The target, a DUF2175 domain-containing protein: MAQFKCYECSRDVNTGQKFTFTKKGSVHYDCFVSSKRKTIDPEKAEMLRTLSLILDSELTHLLNLLRISPEDEASKEIEKSKYKEIEKAAGETTRRIDEL

The starting binder, a nanobody: EVQLVESGGGLVQPGGSLRLSCAASGFDFGTYFDSWVRQAPGKGLEWIGRIGGDGTTNYNPSLKSLVTISRDNSKNTLYLQMNSLRAEDTATYYCAKQSIFLLLFRGDDFDFDYWGQGTTVTVSS

The site combines a strand (target Phe19 to Phe21), nearby loops, and helices bearing leucines, Tyr83 and charged residues such as Glu79, Lys84 and Glu87. From here on, residues are the binder's unless marked as the target's, and numbering runs sequentially along each chain. CDR1, CDR2 and CDR3 are the nanobody's binding loops. All structures and outcomes are computed, and none has been confirmed by experiment.

The first variant puts leucine in place of Arg106 and tryptophan in place of Asp109, and it underperforms the start in silico. Both swaps trade CDR3 charge for hydrophobic surface, but neither design is placed reliably on the target, so contacts offer no explanation.

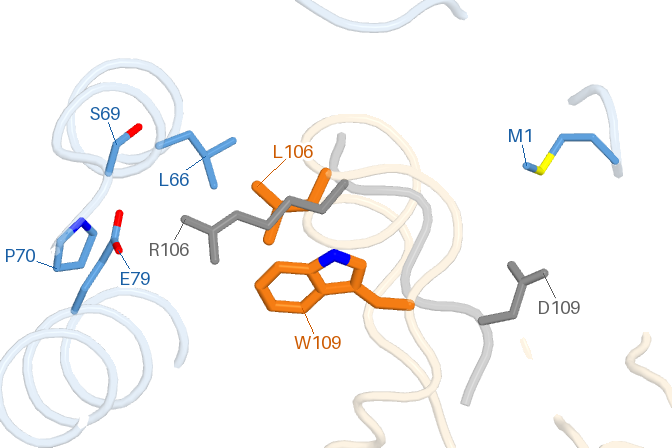
The swaps to Leu106 and Trp109 near target Leu66 and Glu79, with old side chains gray, new ones orange and target residues blue. In every panel, a dashed line is a polar contact in that particular model; the description keeps to bonds found in a majority of the models.

With tyrosine in place of Thr31, Leu102 and Asp109, and serine in place of Phe101, predicted affinity falls. Three aromatic rings arrive and one leaves, and the binding position remains unsettled.

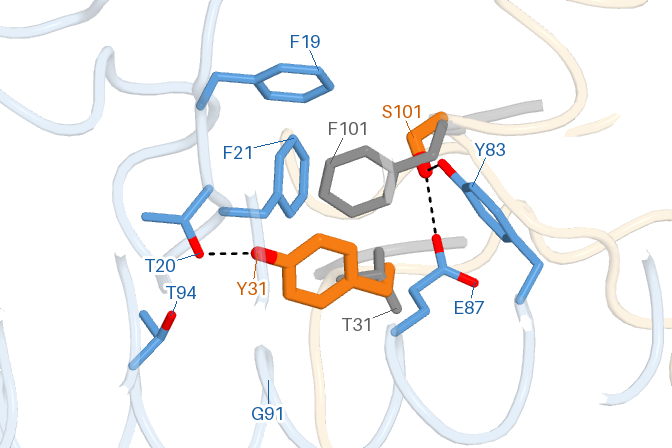
The swaps to Ser101 and Tyr31, with target Phe19, Phe21 and Tyr83.

Next come histidine in place of Thr31, tyrosine in place of Phe33, asparagine in place of Leu104 and glutamate in place of Phe112. The modelled interaction gets weaker. This more polar design also lacks dependable contacts to interpret.

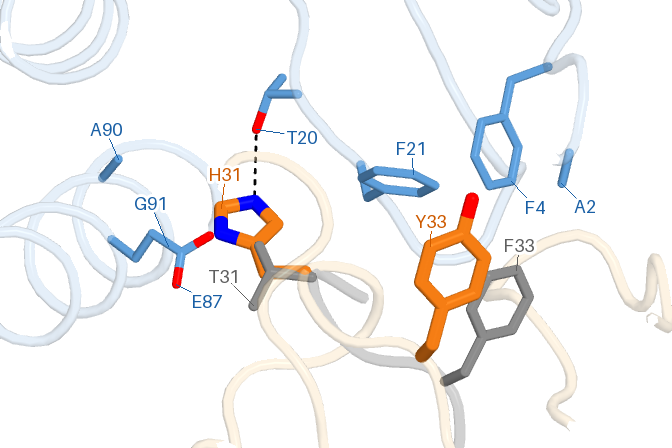
The swaps to His31 and Tyr33, with target Phe4, Phe21 and Glu87.

Glutamine in place of Asn58 with glycine in place of Arg106 is computed to be unfavorable. Glycine removes a charge and may loosen CDR3, but the cause is unclear.

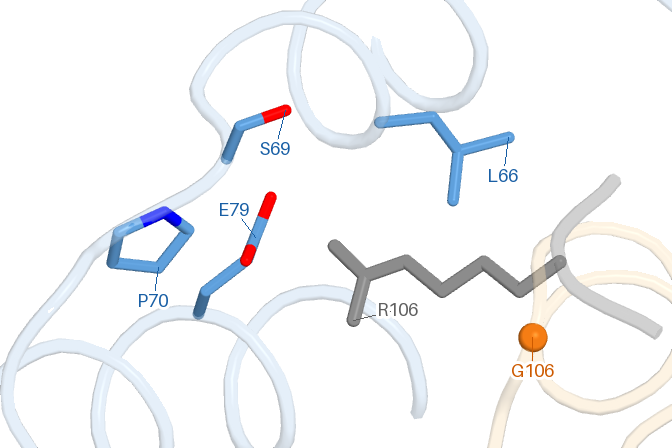
Glycine in place of Arg106, with target Leu66 and Glu79.

Glutamate in place of Phe29, asparagine in place of Thr31, methionine in place of Leu104 and tryptophan in place of Phe105 leave predicted affinity about the same. These CDR1 and CDR3 swaps could be neutral or could cancel out. The start remains the best design so far.

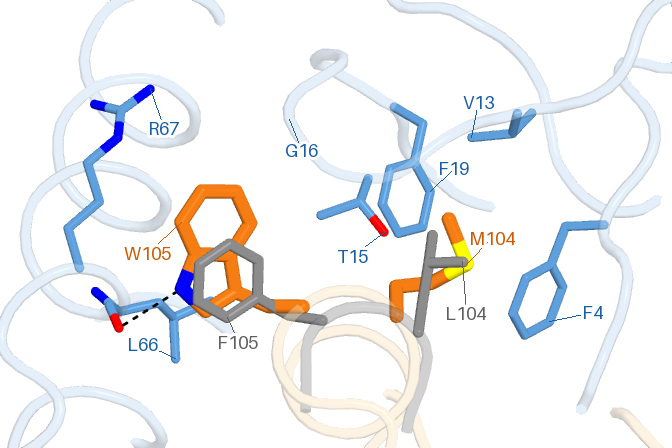
The swaps to Trp105 and Met104, with target Thr15, Phe19 and Leu66.

With arginine in place of Leu102 and tyrosine in place of Phe105, the modelled interaction gets stronger. The nanobody now takes a defined position. In CDR3, Arg102 lies against target Leu66 and Tyr83 and forms a salt bridge with target Glu79, while Tyr105 rests on target Thr15 and Leu66. Both side chains combine a nonpolar body with a polar tip, which plausibly suits this mixed surface. The pair is carried forward.

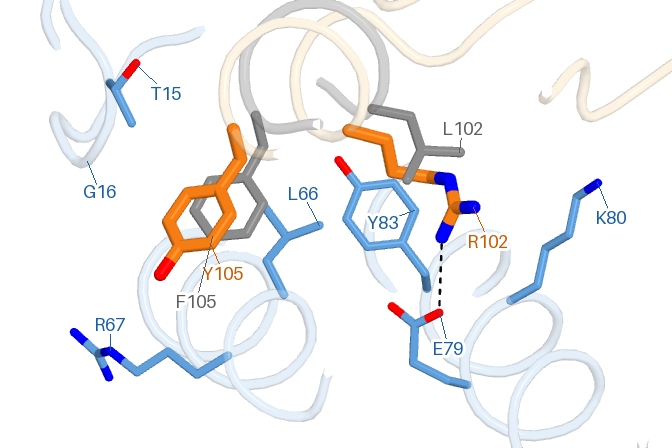
The swaps to Tyr105 and Arg102, with target Thr15, Leu66, Glu79 and Tyr83.

Tryptophan in place of both Arg102 and Tyr114 makes predicted affinity fall sharply, and the placement becomes uncertain again. Tryptophan cannot reproduce the salt bridge to target Glu79, and it may fit poorly where Tyr114 meets target Lys84.

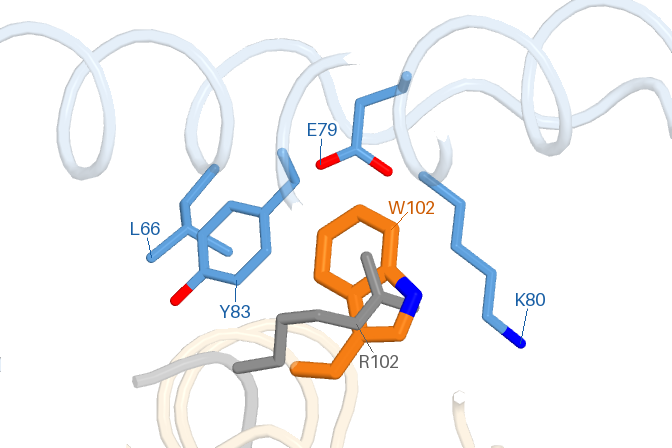
Tryptophan in place of Arg102, overlaid on the earlier pose with target Glu79 and Tyr83.

Glutamate in place of Arg106 with lysine in place of Asp113 is computed to be strongly unfavorable. In the best design so far, Arg106 pairs with target Glu79 and Asp113 touches target Lys84. Reversing both charges could create repulsion in that arrangement, though neither swap can be blamed alone and the new geometry is unresolved.

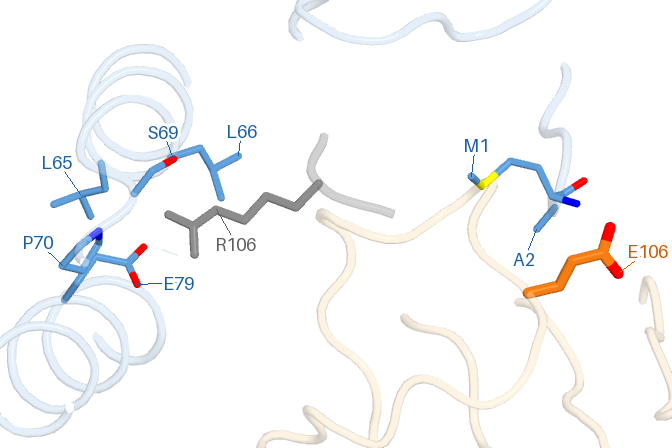
Glutamate in place of Arg106, overlaid on the earlier pose with target Leu66 and Glu79.

A variant with glycine in place of Phe33, lysine in place of Arg102, and tyrosine in place of Phe101 and Leu104 underperforms in silico. Beforehand, Phe33 and Leu104 touch target Phe4, and Phe101 nestles among target Phe19, Leu59, Leu62 and Tyr83. Disturbing several hydrophobic contacts at once may be why no clear placement survives.

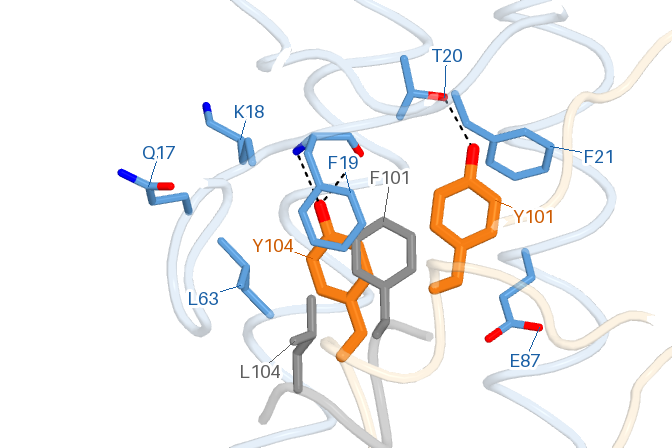
The swaps to Tyr101 and Tyr104, with target Phe19, Phe21 and Leu63.

Predicted affinity falls with asparagine in place of Asp28 and lysine in place of Tyr32, both in CDR1. Asp28 only grazes target Lys88, whereas Tyr32 leans on and hydrogen-bonds to target Glu87. Lysine might seem a natural partner for that glutamate, but no reliable complex emerges.

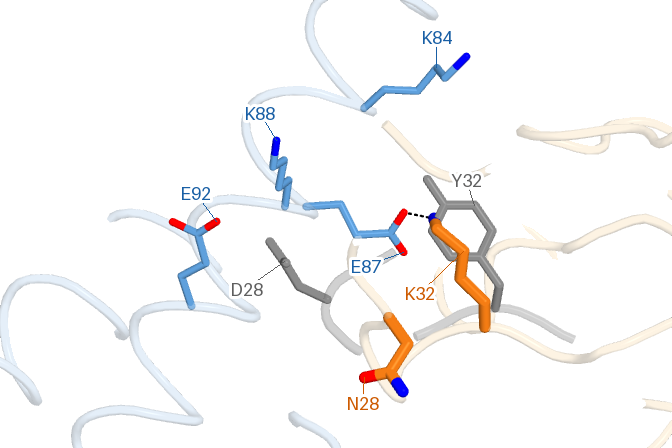
The swaps to Lys32 and Asn28, with target Glu87 and Lys88.

With histidine in place of Phe29, asparagine in place of Thr31, lysine in place of Tyr32 and tyrosine in place of Arg106, the modelled interaction gets weaker. The outgoing residues supply packing against target Gly91, hydrogen bonds to target Glu87 and a salt bridge to target Glu79. The variant's position is too uncertain to show which matters.

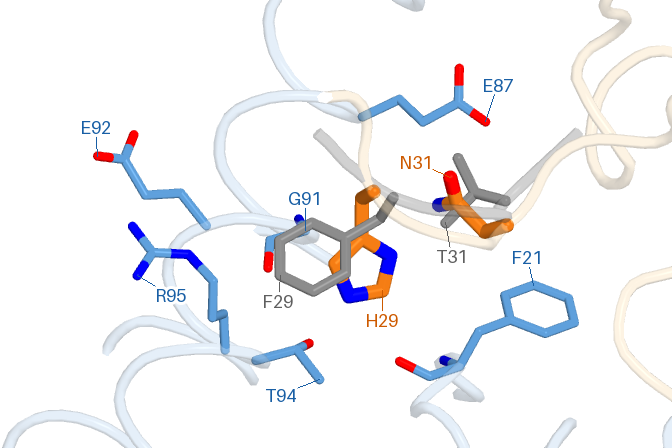
The swaps to His29 and Asn31, with target Phe21, Glu87 and Gly91.

Tryptophan in place of Gly30, serine in place of Tyr32, histidine in place of Ser99 and methionine in place of Arg106 make predicted affinity fall steeply. Tyr32 and Ser99 both hydrogen-bond to target Glu87, so replacing them together may contribute to the loss of a defined pose.

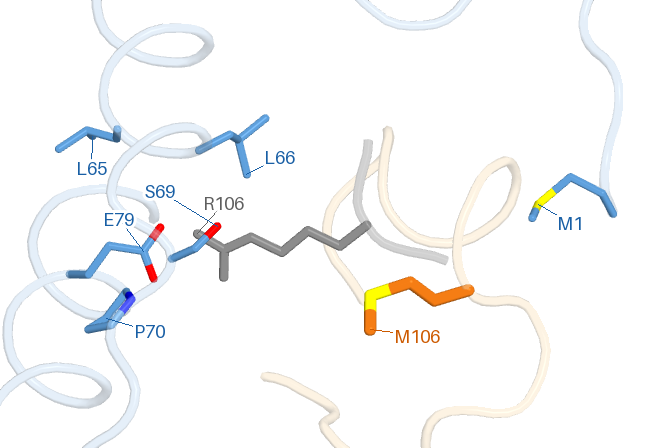
Methionine in place of Arg106, overlaid on the earlier pose with target Leu66 and Glu79.

Another variant has glutamine in place of Phe29, valine in place of Ser99, and tryptophan in place of Arg50 and Tyr114. It underperforms in silico by a wide margin and has no settled placement. Valine lacks the hydroxyl that Ser99 offers target Tyr83 and Glu87, one possible cause among several.

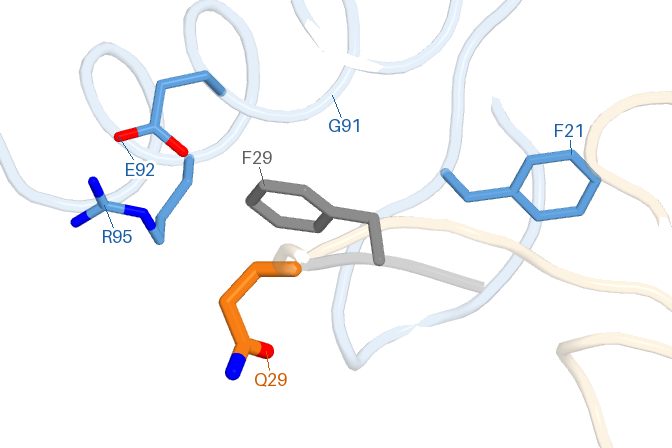
Glutamine in place of Phe29, overlaid on the earlier pose with target Gly91 and Glu92.

Phenylalanine in place of Ile100 and Arg102, methionine in place of Leu104 and tryptophan in place of Tyr114 are together computed to be unfavorable. Ile100 already fits against target Phe4, Phe19 and Phe21. Extra bulk might crowd this region, although the new contacts cannot be read with confidence.

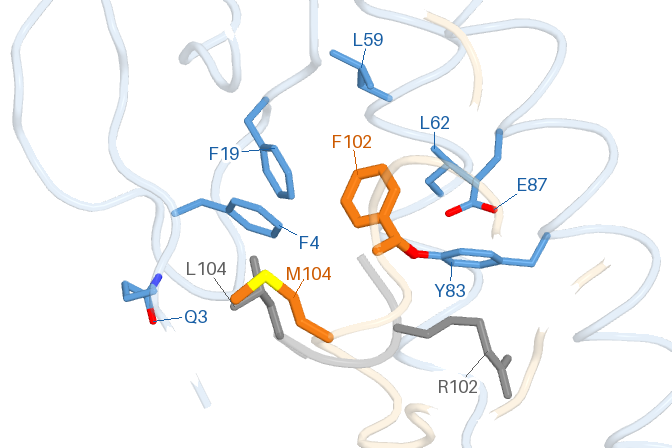
The swaps to Met104 and Phe102, with target Phe4, Phe19 and Tyr83.

The modelled interaction gets weaker with tyrosine in place of Arg50, serine in place of Asp54, leucine in place of Phe101 and phenylalanine in place of Tyr114. The two outgoing CDR2 residues hardly reach the target. Leucine may fill the space beside target Leu59 and Leu62 less well than a ring, but the variant's pose is uncertain.

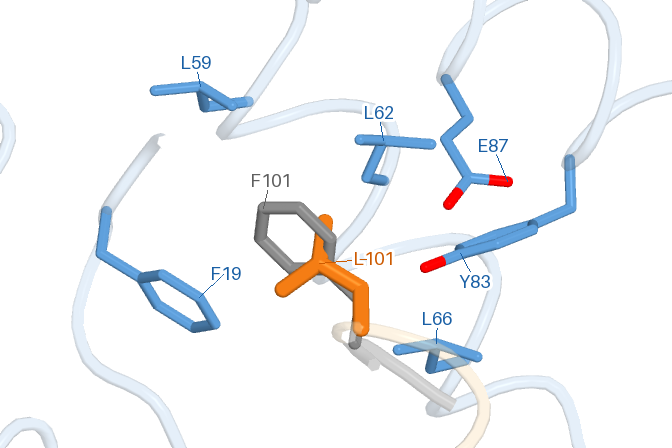
Leucine in place of Phe101, with target Phe19, Leu59 and Leu62.

With valine in place of Arg102, tryptophan in place of Leu104, leucine in place of Gly107 and lysine in place of Asp111, predicted affinity falls a long way. The placement is lost, perhaps because CDR3 gains bulk while giving up the salt bridges from Arg102 to target Glu79 and from Asp111 to target Lys80.

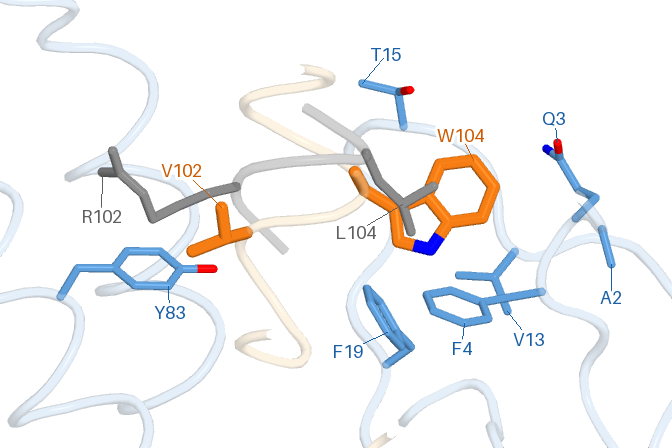
The swaps to Trp104 and Val102, with target Phe4, Phe19 and Tyr83.

With tyrosine in place of Phe29 and Gly30, phenylalanine in place of Gly52 and asparagine in place of Asp54, predicted affinity rises greatly. In CDR1, Tyr29 keeps the contact with target Gly91 and adds packing and a hydrogen bond with target Glu92. Tyr30 spreads along target Phe21, Thr22 and Lys23, where glycine merely brushed the first. In CDR2, Phe52 reaches target Phe4 and Phe21 from a position with no steady contact before, and Asn54 settles against target Phe21, Lys23 and Gly25.

Elsewhere, Tyr32 trades its hydrogen bond to target Glu87 for one to the backbone of target Lys88, Phe33 leaves target Phe4, and Ser99 loses its bond to target Tyr83. Filling space around target Phe21 probably outweighs these losses, though the credit belongs to the group. All four swaps are carried forward.

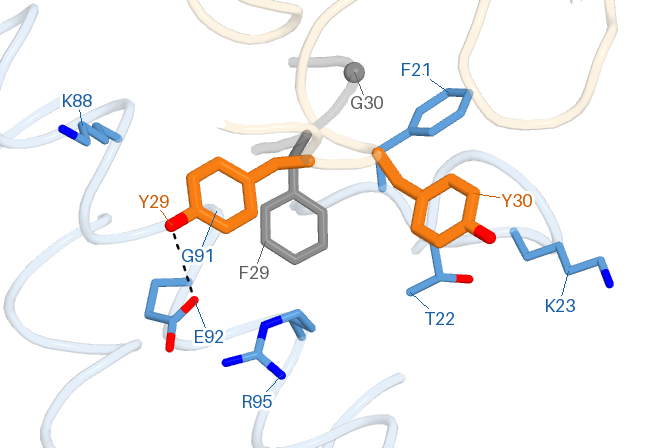
The swaps to Tyr29 and Tyr30, with target Phe21, Lys23 and Glu92.

Asparagine in place of Gly53, leucine in place of Ile100, histidine in place of Tyr105 and glutamate in place of Asp113 make the modelled interaction much weaker. Position 100 loses target Phe19. Position 105 loses target Leu63, and its hydrogen bond moves along the target backbone from Gln17 to Gly16. CDR1 also gives up packing on target Phe21, Lys88 and Gly91. New contacts elsewhere apparently do not compensate.

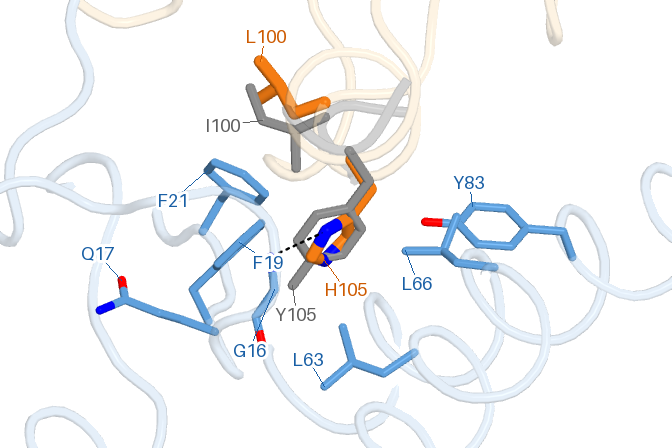
The swaps to His105 and Leu100, with target Gly16, Phe19 and Leu63.

Tyrosine in place of Phe101, lysine in place of Arg102, glutamine in place of Leu103 and glutamate in place of Arg106 leave predicted affinity essentially unchanged. Tyr101 keeps the ring's contacts and adds a hydrogen bond to target Thr20, while Gln103 bonds backbone to backbone with target Ala2. Gone are the salt bridges of Arg102, by now paired with target Glu87, and of Arg106 with target Glu79. Gains may offset losses, and neither arginine appears indispensable in this setting. These swaps are not kept.

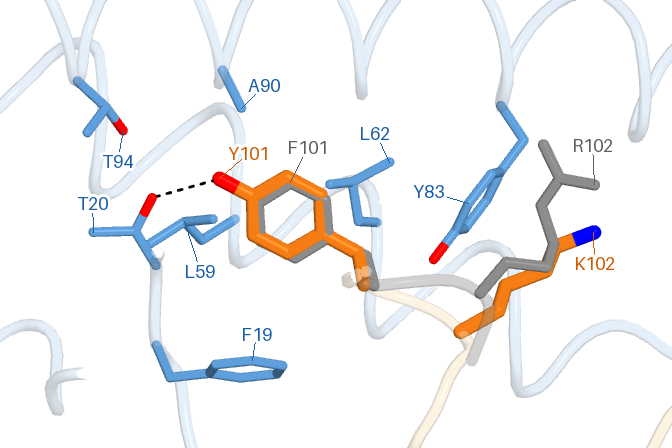
The swaps to Tyr101 and Lys102, with target Phe19, Thr20 and Tyr83.

The best design overall carries Tyr29, Tyr30, Phe52, Asn54, Arg102 and Tyr105. It far outperforms the start in silico and has a confidently predicted interface.

Its sequence: EVQLVESGGGLVQPGGSLRLSCAASGFDYYTYFDSWVRQAPGKGLEWIGRIFGNGTTNYNPSLKSLVTISRDNSKNTLYLQMNSLRAEDTATYYCAKQSIFRLLYRGDDFDFDYWGQGTTVTVSS

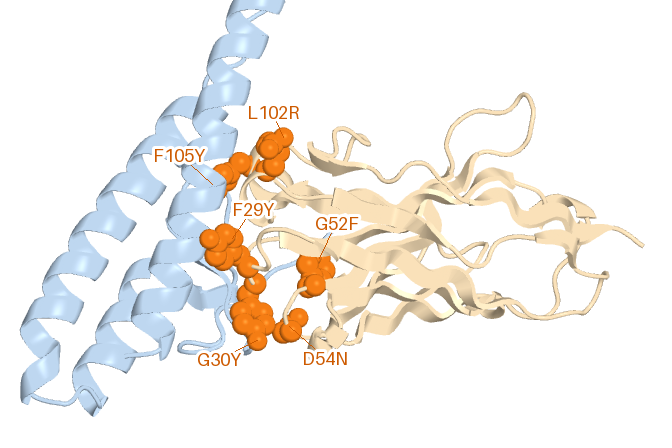
The final complex, with the target pale blue, the binder pale orange and side chains that differ from the start as orange spheres.

The predictions favor a binder that covers target Phe4, Phe19 and Phe21 with hydrophobic side chains. CDR3 supplies Ile100 and Leu104, an aromatic ring at 101 that also reaches target Leu59 and Leu62, and a tyrosine at 105 that combines packing with a bond to the target backbone. Aromatic residues at 29, 30 and 52, together with a neutral amide at 54, extend the interface through CDR1 and CDR2.

Along the charged helical surface, the favored design keeps Tyr32 against target Glu87 and Lys88, a small hydrogen-bonding serine at 99, and Asp111 opposite target Lys80. Arginines at 102 and 106 suit the target's glutamates but look replaceable when other contacts form. The predictions argue against combinations that put tryptophan at 114, put lysine at 111 or 113 beside the target's lysines, remove the ring at 32 or 101, or reshape Ser99 or Ile100. Since every variant contains several swaps, each preference for a single position remains an inference.